# Design review: an antibody Fv against a Rieske domain-containing protein

The target is a Rieske domain-containing protein from Bacteroidota, and the sequence here may be a single domain of it. The site combines a short helical stretch with neighbouring strands and loops.

Target sequence: MSNRLLLILTTVVLTLGSWQCRKKNDQIPLVSVNITMNINEPQFFDLSAVGGWVYVTGGSRGIIVYRNNLNEFSAYDRHAPFNVDEECQVKVTEDNVIIEDPCSGSQWLIIDGSLLQGPAGRSLQSYSTTFSDPILHIYN

Starting Fv, heavy chain (HC) and light chain (LC): VH: EVQLVESGGGLMRPGGSLKLSCAASGFLFKYYNMSWVRQTPEKRLEWVAYITPLGGDTYYADTEKGRFTISRDNAKNTLYLQLSSLKIEDTAMYYCVRTSGGKYTIDYWGQGTSVTVSS VL: DIKMTQSPSSMYASLGERVTFTCKASQDIRYGLSWFQQRPGKSPKTLIYRADELKDGVPSRFSGSGSGQDYSLTISSLEYEDMGVYFCLQLSLVLWTFGGGTKLELK

The two are predicted to dock like this:
């Protein structure tokens, strides 16, 4: 095997390894989500108000559901998209606007799941929603 | 230290117009739902208007019926209420409030600005 | 268009006394009720949300209860600083309705 072929193979292996490690650290587990909710049920009462939110079971580490306006909801996986193998669960802070990773201190906005503060480098994993009052469907 | 400071109130004649301001500090204003609530001379509290984050949707109490406009300037951290076609019954202390959507409550109230409408 | 009726409209009570305020909704509001205190000359302050959850920093002598259409606020042992007007509020989407208030005065 020529020295040039060995150097090319070594370089390719090193770059592929770096790419895979980086992707694993940023990507939460892909989990099937197919949730149907009647928002009039007592446990979902906070969704009766614009700006209200609840935790629901589902996704990788649970889901945050937020009501943006009369007709729109957002849904995010609670699995922090940073140091994913630690399986840290993000939580809504007392101000009800910031979502925080208690492990890293990273922060996101509840209104759209966008990153506010690192060390995380990406938005929360979101799920699709459809709403026909009072039925909310959350899916991927 | 959340602070909400209203200004722009005063004495007006019926049919007049007035713009109230609320200066917000101590929180990320543009990401919060905000409202105006007024307290009548009889001490009754009445919701007036609601605005979602960023400059989103606006909602109004039926009693003002298109006479008032809520708005926000997120760069200046300021909430506004434009009062038009004022009536004597609009006489009240006007409070700027922040809502804590996840708990169904008003979590911070301003100190209020007084509007008096008389002939 | 939900109506909130508070009773009594006013009351006198002595220090150390247990006092209870009531708030009745015209329809089922499913724990969507908050309680506010307004001391003389001050802006209102939130005491309780979701019918029975104390806001942080509110003294434990305050408690809320109720469900459906009937709710109450209780002060277990009245203190001087508790004078003022107490309001209930129902929150539904953006259709907010306040009760008429209960004025609490010391004897």
């Amino acid at each position: 095997m020529s020295n040039r072929l060995l150097l090319i193979l070594t370089t390719v292996v090193l770059t592929l390894g770096s790419w895979q490690c980086r992707k694993k650290n940023d990507q939460i587990p892909l989990v099937s989500v197919n949730i149907t909710m009647n928002i009039n049920e007592p446990q979902f009462f906070d969704l009766s108000a614009v700006g209200g939110w609840v935790y629901v079971t589902g996704g990788s580490r649970g889901i945050i559901v937020y009501r943006n306006n009369l007709n729109e909801f957002s849904a995010y996986d609670r699995h922090a998209p940073f140091n994913v193998d630690e399986e840290c669960q993000v939580k809504v802070t007392e101000d009800n606007v910031i979502i925080e990773d208690p492990c890293s201190g990273s922060q996101w906005l509840i209104i759209d799941g966008s990153l506010l503060q690192g060390p995380a480098g990406r938005s929360l994993q979101s799920y699709s929603t459809t709403f026909s009052d009072p039925i909310l469907h959350i899916y991927n | 230290e959340v602070q909400l400071v209203e200004s722009g109130g005063g004495l007006m004649r019926p049919g007049g117009s007035l713009k109230l301001s609320c200066a917000a500090s101590g929180f990320l204003f543009k990401y919060y739902n905000m409202s105006w609530v007024r307290q009548t001379p009889e001490k009754r509290l009445e919701w007036v208007a609601y605005i979602t984050p960023l400059g989103g949707d606006t909602y109004y109490a039926d009693t003002e019926k298109g006479r008032f406009t809520i708005s926000r300037d997120n760069a200046k951290n300021t909430l506004y209420l434009q009062l038009s076609s004022l009536k004597i019954e609009d006489t009240a202390m006007y409070y700027c409030v922040r809502t804590s959507g996840g708990k169904y409550t008003i979590d911070y109230w301003g100190q209020g600005t007084s509007v008096t409408v008389s002939s | 268009d939900i109506k909130m009726t508070q009773s009594p409209s006013s009351m006198y009570a002595s220090l150390g006394e247990r006092v209870t305020f009531t708030c009745k909704a015209s329809q089922d509001i499913r724990y969507g009720l908050s309680w506010f205190q307004q001391r003389p000359g001050k802006s209102p302050k939130t005491l309780i949300y979701r019918a029975d959850e104390l806001k942080d920093g509110v003294p434990s002598r305050f408690s809320g209860s109720g469900s459906g259409q009937d709710y109450s606020l209780t002060i277990s042992s009245l203190e001087y600083e508790d004078m003022g007007v107490y309001f209930c509020l129902q929150l539904s989407l953006v259709l907010w309705t306040f009760g008429g208030g209960t004025k609490l005065e010391l004897k």

Numbering runs sequentially along each chain and follows no antibody scheme. The target's helical stretch presents Phe45, Asp46 and Ser48, followed by Ala49 and Val50. The site also takes in Asn69 and Leu70, a largely polar loop from Glu94 to Val97, and the hydrophobic Leu109 and Ile111.

All structures and outcomes here are computed predictions, not measurements. Each variant is built on and compared with the working design, meaning the best design so far.

## The heavy-chain loops

The HC Gly101→Asn variant is one to drop, as it is predicted to bind worse. This CDR-H3 glycine only grazes target Val50, Gly51 and Gly52. Asparagine makes a backbone hydrogen bond to target Asn96, but the bonds from HC Tyr32 to target Asp95 and from HC Ser100 to target Asn96 disappear. The loop may need glycine's small size or flexibility.

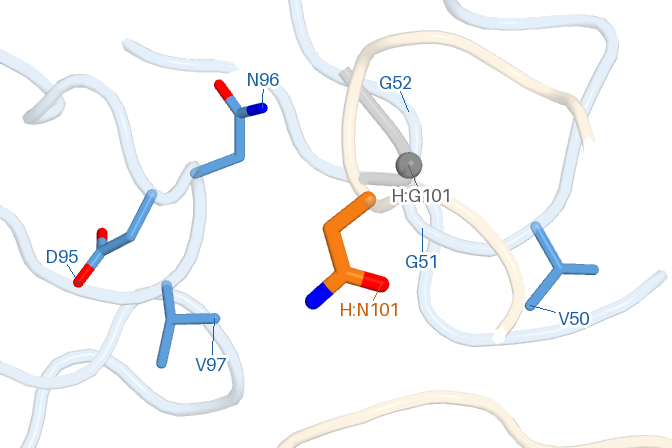
HC Gly101→Asn, with the old residue in gray, the new in orange, and target Val50 to Gly52 and Asp95 to Val97 in blue. Here and below, any dashes link polar atoms that lie close in one sampled model; the discussion ignores those that don't recur across predictions.

What HC Tyr59→His does to predicted binding is essentially nothing, so tyrosine stays. Either ring at this CDR-H2 position rests on target Leu70. Histidine and HC Tyr50 gain hydrogen bonds to target Asn69, but bonds to target Asp95 and the Val50 backbone are lost, and HC Asp57 nears the like-charged target Glu72. The gains and losses plausibly cancel.

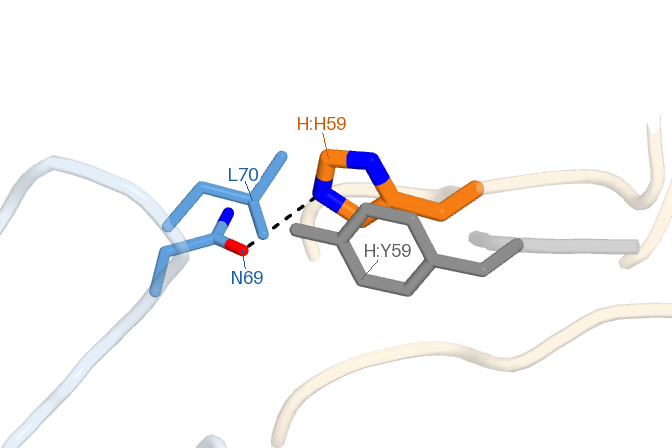
HC Tyr59→His with target Asn69 and Leu70.

## CDR-L1 and CDR-H3 at the target helix

The LC Gly32→Ala variant is expected to gain affinity and becomes the working design. Glycine in CDR-L1 hardly reaches target Phe45, whereas alanine packs against it, probably filling a small gap with its methyl group. Hydrogen bonds also form from LC Tyr31 to target Asp46, HC Tyr104 to target Ser48 and HC Lys103 to the target Glu94 backbone. Those from HC Ser100 to target Asn96 and HC Tyr104 to the target Asp46 backbone lapse.

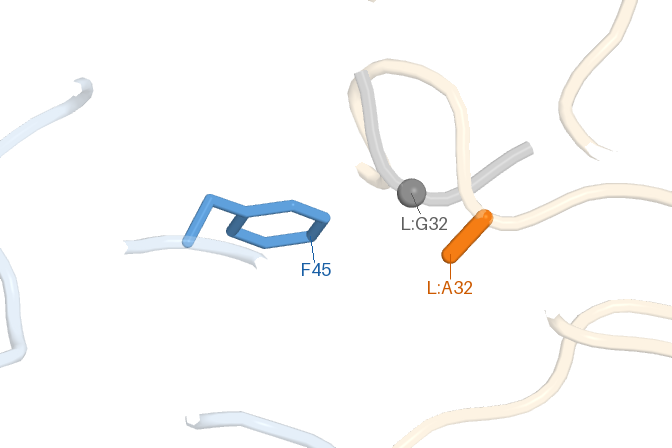
LC Gly32→Ala with target Phe45.

Following HC Tyr104→Asp, computed affinity decreases sharply. The CDR-H3 tyrosine lies across target Phe45, Asp46 and Ala49, hydrogen-bonding to the Phe45 backbone, Asp46 and Ser48. Aspartate keeps only the Ala49 contact, and LC Tyr31 also lets go of target Asp46. A short, negative side chain seems a poor replacement for a broad ring beside an acidic residue.

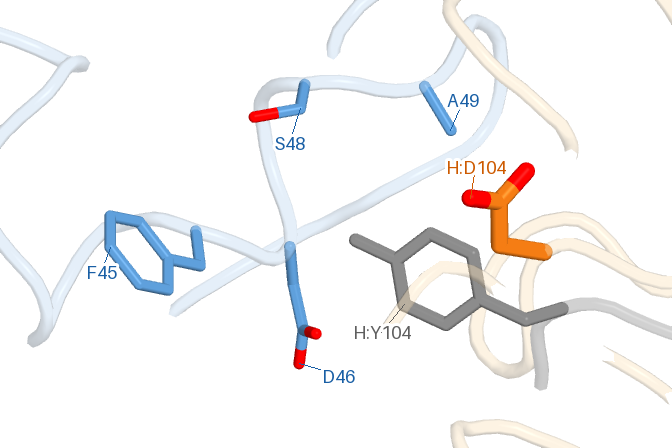
HC Tyr104→Asp with target Phe45, Asp46, Ser48 and Ala49.

Consider LC Arg30→Lys, which is predicted to worsen binding. Both residues contact target Phe45 from CDR-L1, and lysine adds a hydrogen bond to target Asn40. However, LC Tyr31 loses target Asp46 and LC Ala32 loses target Phe45. Positive charge alone apparently cannot stand in for arginine.

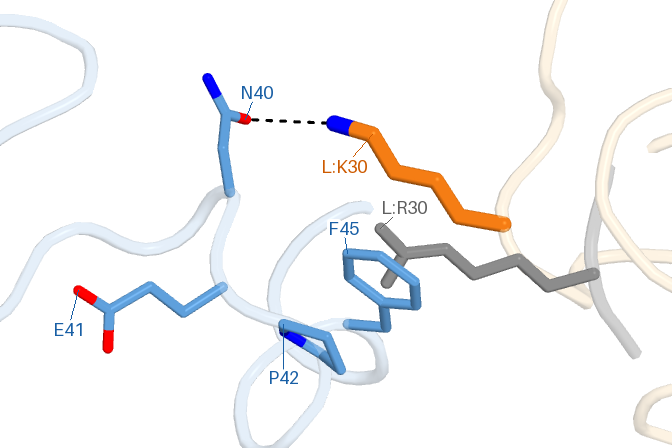
LC Arg30→Lys with target Asn40, Glu41, Pro42 and Phe45.

## CDR-H2 and the target loops

The HC Tyr59→Leu variant is set aside, with weaker modelled binding. In the current working design, tyrosine both rests on target Leu70 and hydrogen-bonds to its backbone. Leucine preserves the packing but has no polar group, which suggests that a purely hydrophobic side chain is not enough here.

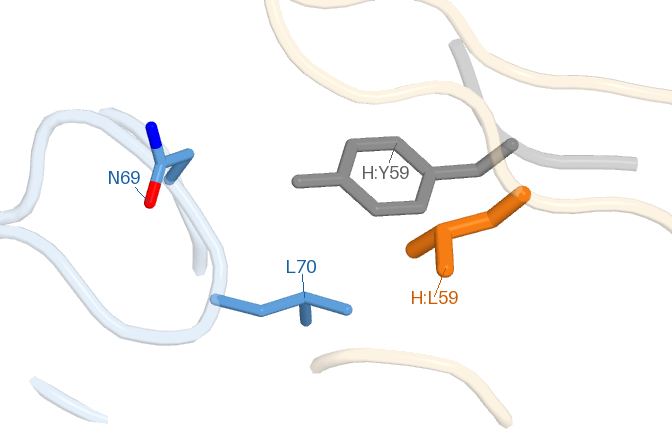
HC Tyr59→Leu with target Asn69 and Leu70.

The predicted effect of HC Leu54→Gln is to reduce binding. Leucine sits against target Ile111, while glutamine only brushes it, and neighbouring HC Pro53 loses its contact with Ile111 too. The polar amide is probably a poorer partner for this aliphatic surface.

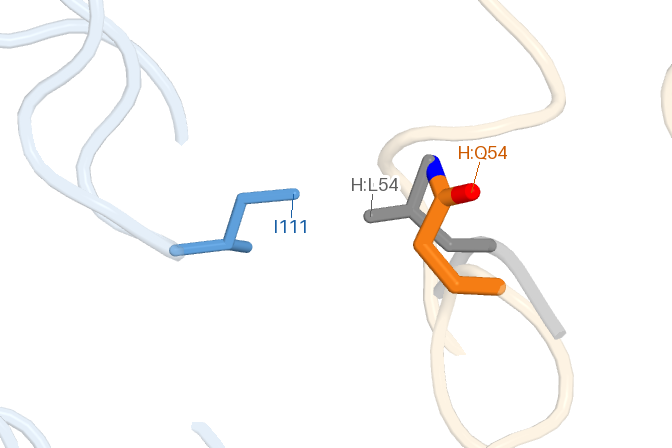
HC Leu54→Gln with target Ile111.

## The light-chain face

The LC Arg30→Thr variant is expected to lose a great deal of affinity. Threonine touches target Phe45, as arginine does. HC Tyr59 loses its bond to the target Leu70 backbone, while HC Ser100 and HC Tyr104 regain bonds to target Asn96 and the Asp46 backbone, respectively. These contacts do not explain so large a loss.

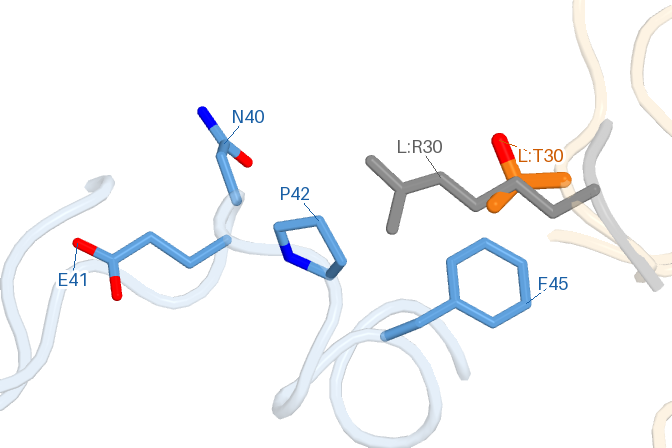
LC Arg30→Thr with target Asn40, Glu41, Pro42 and Phe45.

After LC Ala32→Trp, predicted affinity falls far below that of the working design. Tryptophan extends alanine's contact with target Phe45 to Asp46 and Ser48, and hydrogen-bonds to the Phe45 backbone. Meanwhile HC Tyr104 loses its packing and its hydrogen bond with that same phenylalanine. The bulky indole appears to make its contacts by displacing a more valuable neighbour.

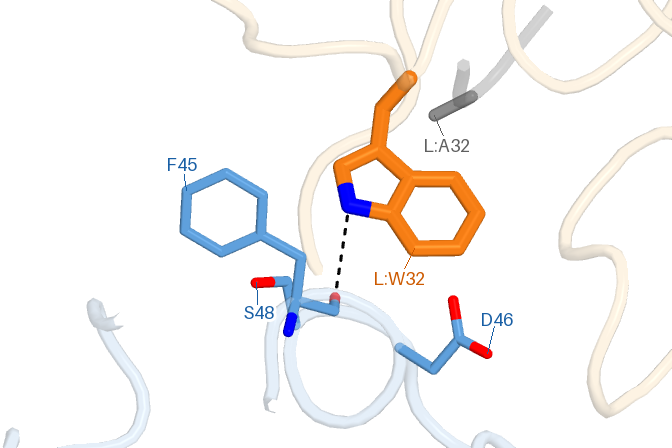
LC Ala32→Trp with target Phe45, Asp46 and Ser48.

Consider LC Tyr49→Trp, which greatly worsens modelled binding. This framework tyrosine only skims target Glu94, and tryptophan finds no stable contact. LC Tyr31 comes away from target Asp46 and HC Lys103 loses its bond to the target Glu94 backbone, although bonds to target Asn96 and Asn40 appear elsewhere. The larger ring may act indirectly, by shifting nearby binding loops.

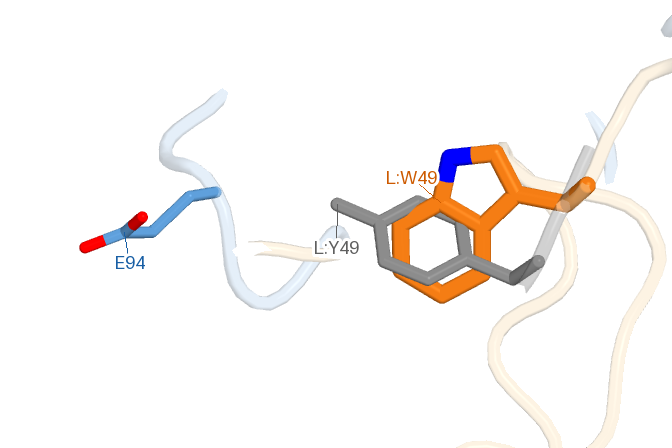
LC Tyr49→Trp with target Glu94.

The LC Arg30→Phe variant is dropped, since it is predicted to bind worse. Phenylalanine retains arginine's contact with target Phe45, but LC Tyr31 loses its packing there and its bond to target Asp46. HC Tyr104 also loses its bond to target Ser48. New contacts elsewhere, including LC Leu91 against target Ala49, apparently fail to compensate.

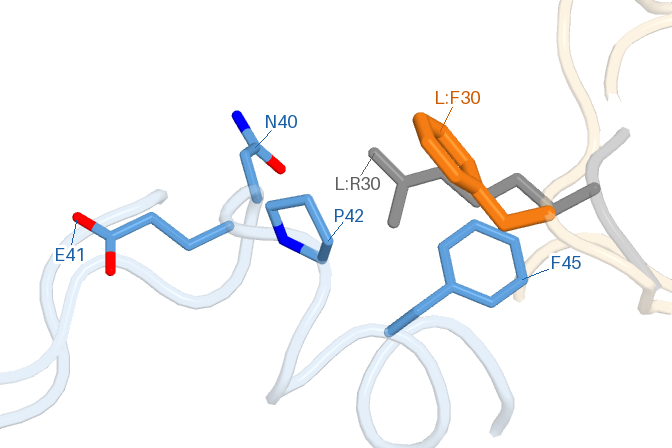
LC Arg30→Phe with target Asn40, Glu41, Pro42 and Phe45.

## CDR-H3 and the surrounding loops

What HC Ser100→Asn does to predicted binding is improve it, and it joins LC Ala32 in the working design. Serine scarcely meets target Asn96. Asparagine lies against that residue and hydrogen-bonds to it and to the target Asp95 backbone. Its longer reach and its amide, both donor and acceptor, likely suit this polar loop. Elsewhere, LC Arg30 gains a bond to the target Pro42 backbone and LC Leu93 a backbone bond with target Val50, while some contact with target Ser48 is lost.

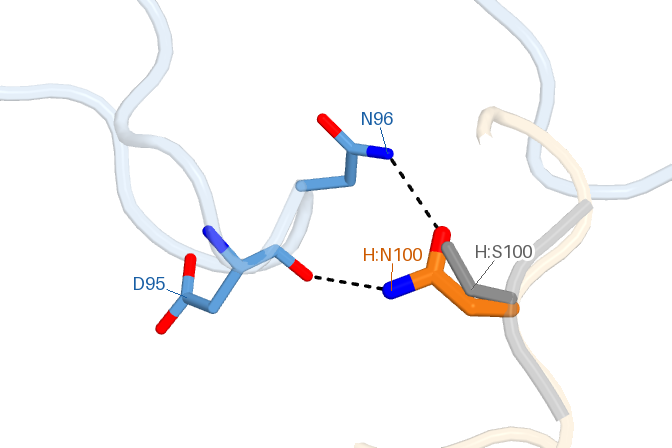
HC Ser100→Asn with target Asp95 and Asn96.

The HC Tyr104→Asp variant, made on this new background, is again expected to lose much affinity. Tyrosine's contacts with target Phe45, Asp46 and Ala49 vanish, leaving a carboxylate close to that of Asp46. Repulsion probably compounds the lost packing.

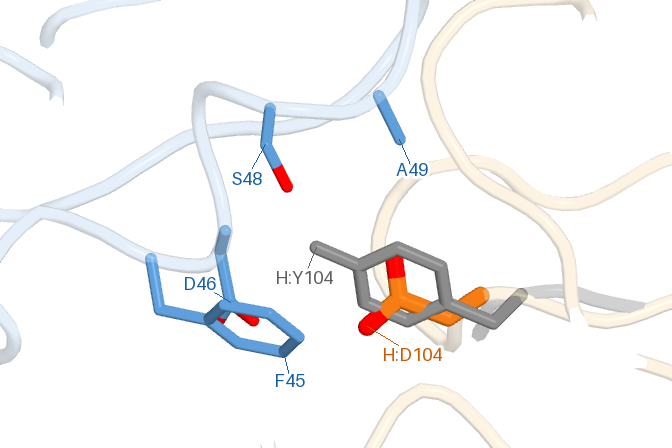
HC Tyr104→Asp with target Phe45, Asp46, Ser48 and Ala49.

Following LC Tyr31→His, computed affinity decreases. Tyrosine covers target Phe45 and Asp46 and hydrogen-bonds to the latter, whereas histidine makes no lasting contact. LC Leu93 and LC Val94 also lose their contacts with target Val50. The smaller ring may be too short to reach the helix.

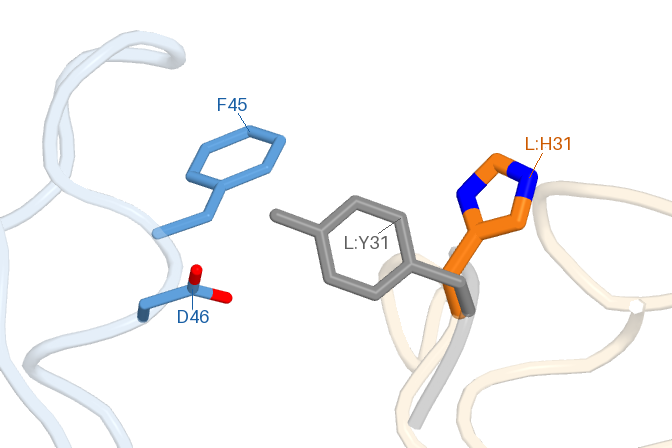
LC Tyr31→His with target Phe45 and Asp46.

Consider HC Tyr59→Lys, which leaves predicted binding about the same and is not carried forward. Lysine stays against target Leu70 without tyrosine's bond to its backbone, so that bond seems dispensable. As with histidine here, HC Tyr50 gains a bond to target Asn69, which may help offset contacts lost at target Val50 and Leu70.

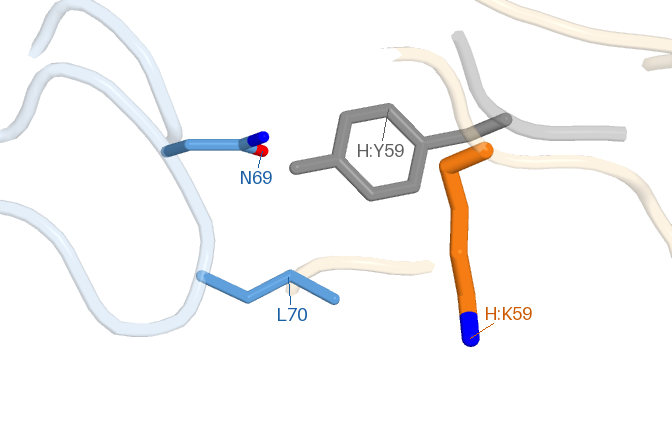
HC Tyr59→Lys with target Asn69 and Leu70.

The HC Lys103→Asn variant brings no clear predicted gain or loss, so lysine stays. Lysine makes only glancing contact with target Glu94 and Asn96. Asparagine hydrogen-bonds to Asn96, while HC Tyr32 bonds to target Asp95 and HC Tyr104 to target Asp46. The contacts do not show why these additions bring no benefit.

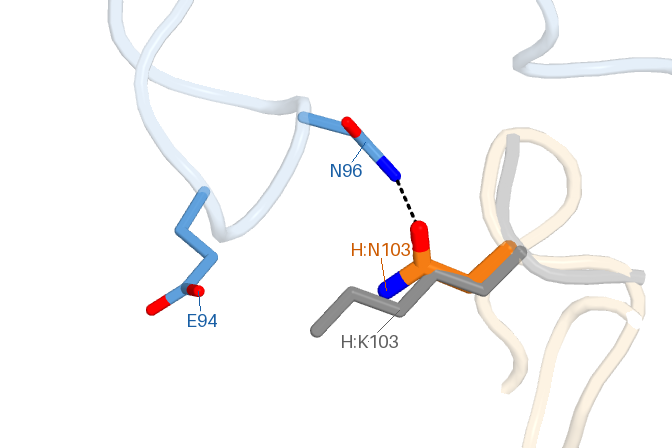
HC Lys103→Asn with target Glu94 and Asn96.

## The whole interface

The best design overall is HC Ser100→Asn/LC Gly32→Ala. It is predicted to bind far better than the starting Fv, and its interface is modelled with confidence.

Final sequences: VH: EVQLVESGGGLMRPGGSLKLSCAASGFLFKYYNMSWVRQTPEKRLEWVAYITPLGGDTYYADTEKGRFTISRDNAKNTLYLQLSSLKIEDTAMYYCVRTNGGKYTIDYWGQGTSVTVSS VL: DIKMTQSPSSMYASLGERVTFTCKASQDIRYALSWFQQRPGKSPKTLIYRADELKDGVPSRFSGSGSGQDYSLTISSLEYEDMGVYFCLQLSLVLWTFGGGTKLELK

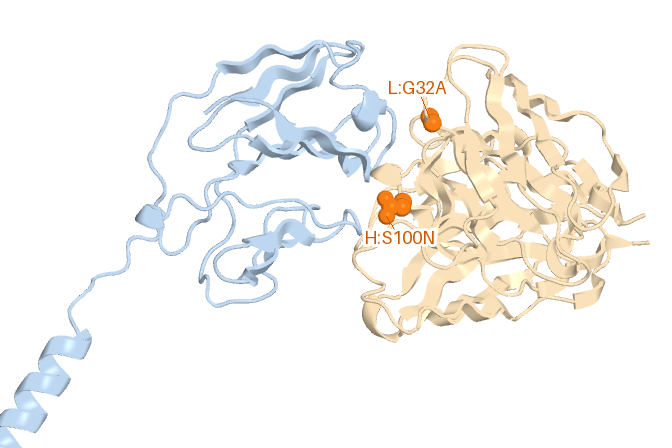
The final complex, with the target in pale blue, the binder in pale orange, and the side chains of HC Asn100 and LC Ala32 as orange spheres.

The predictions favor a close fit around target Phe45 and Asp46. That means tyrosines at HC 104 and LC 31 for packing and hydrogen bonding, and a small alanine at LC 32. Arginine at LC 30 outperforms lysine, threonine and phenylalanine. LC Arg50 forms a salt bridge with target Asp46, though no variant tests its contribution.

Away from the helix, they favor asparagine at HC 100 against target Asp95 and Asn96, glycine at HC 101, and hydrophobic leucine at HC 54 against target Ile111. HC 59 accepts side chains that combine packing with a polar group, and HC 103 takes lysine or asparagine.

The substitutions to avoid most, on these predictions, are aspartate at HC 104, threonine at LC 30, and tryptophan at LC 32 or framework position LC 49. This target appears to prefer modest extensions where a residue falls just short of its surface, provided the neighbouring tyrosines keep their packing on the helix.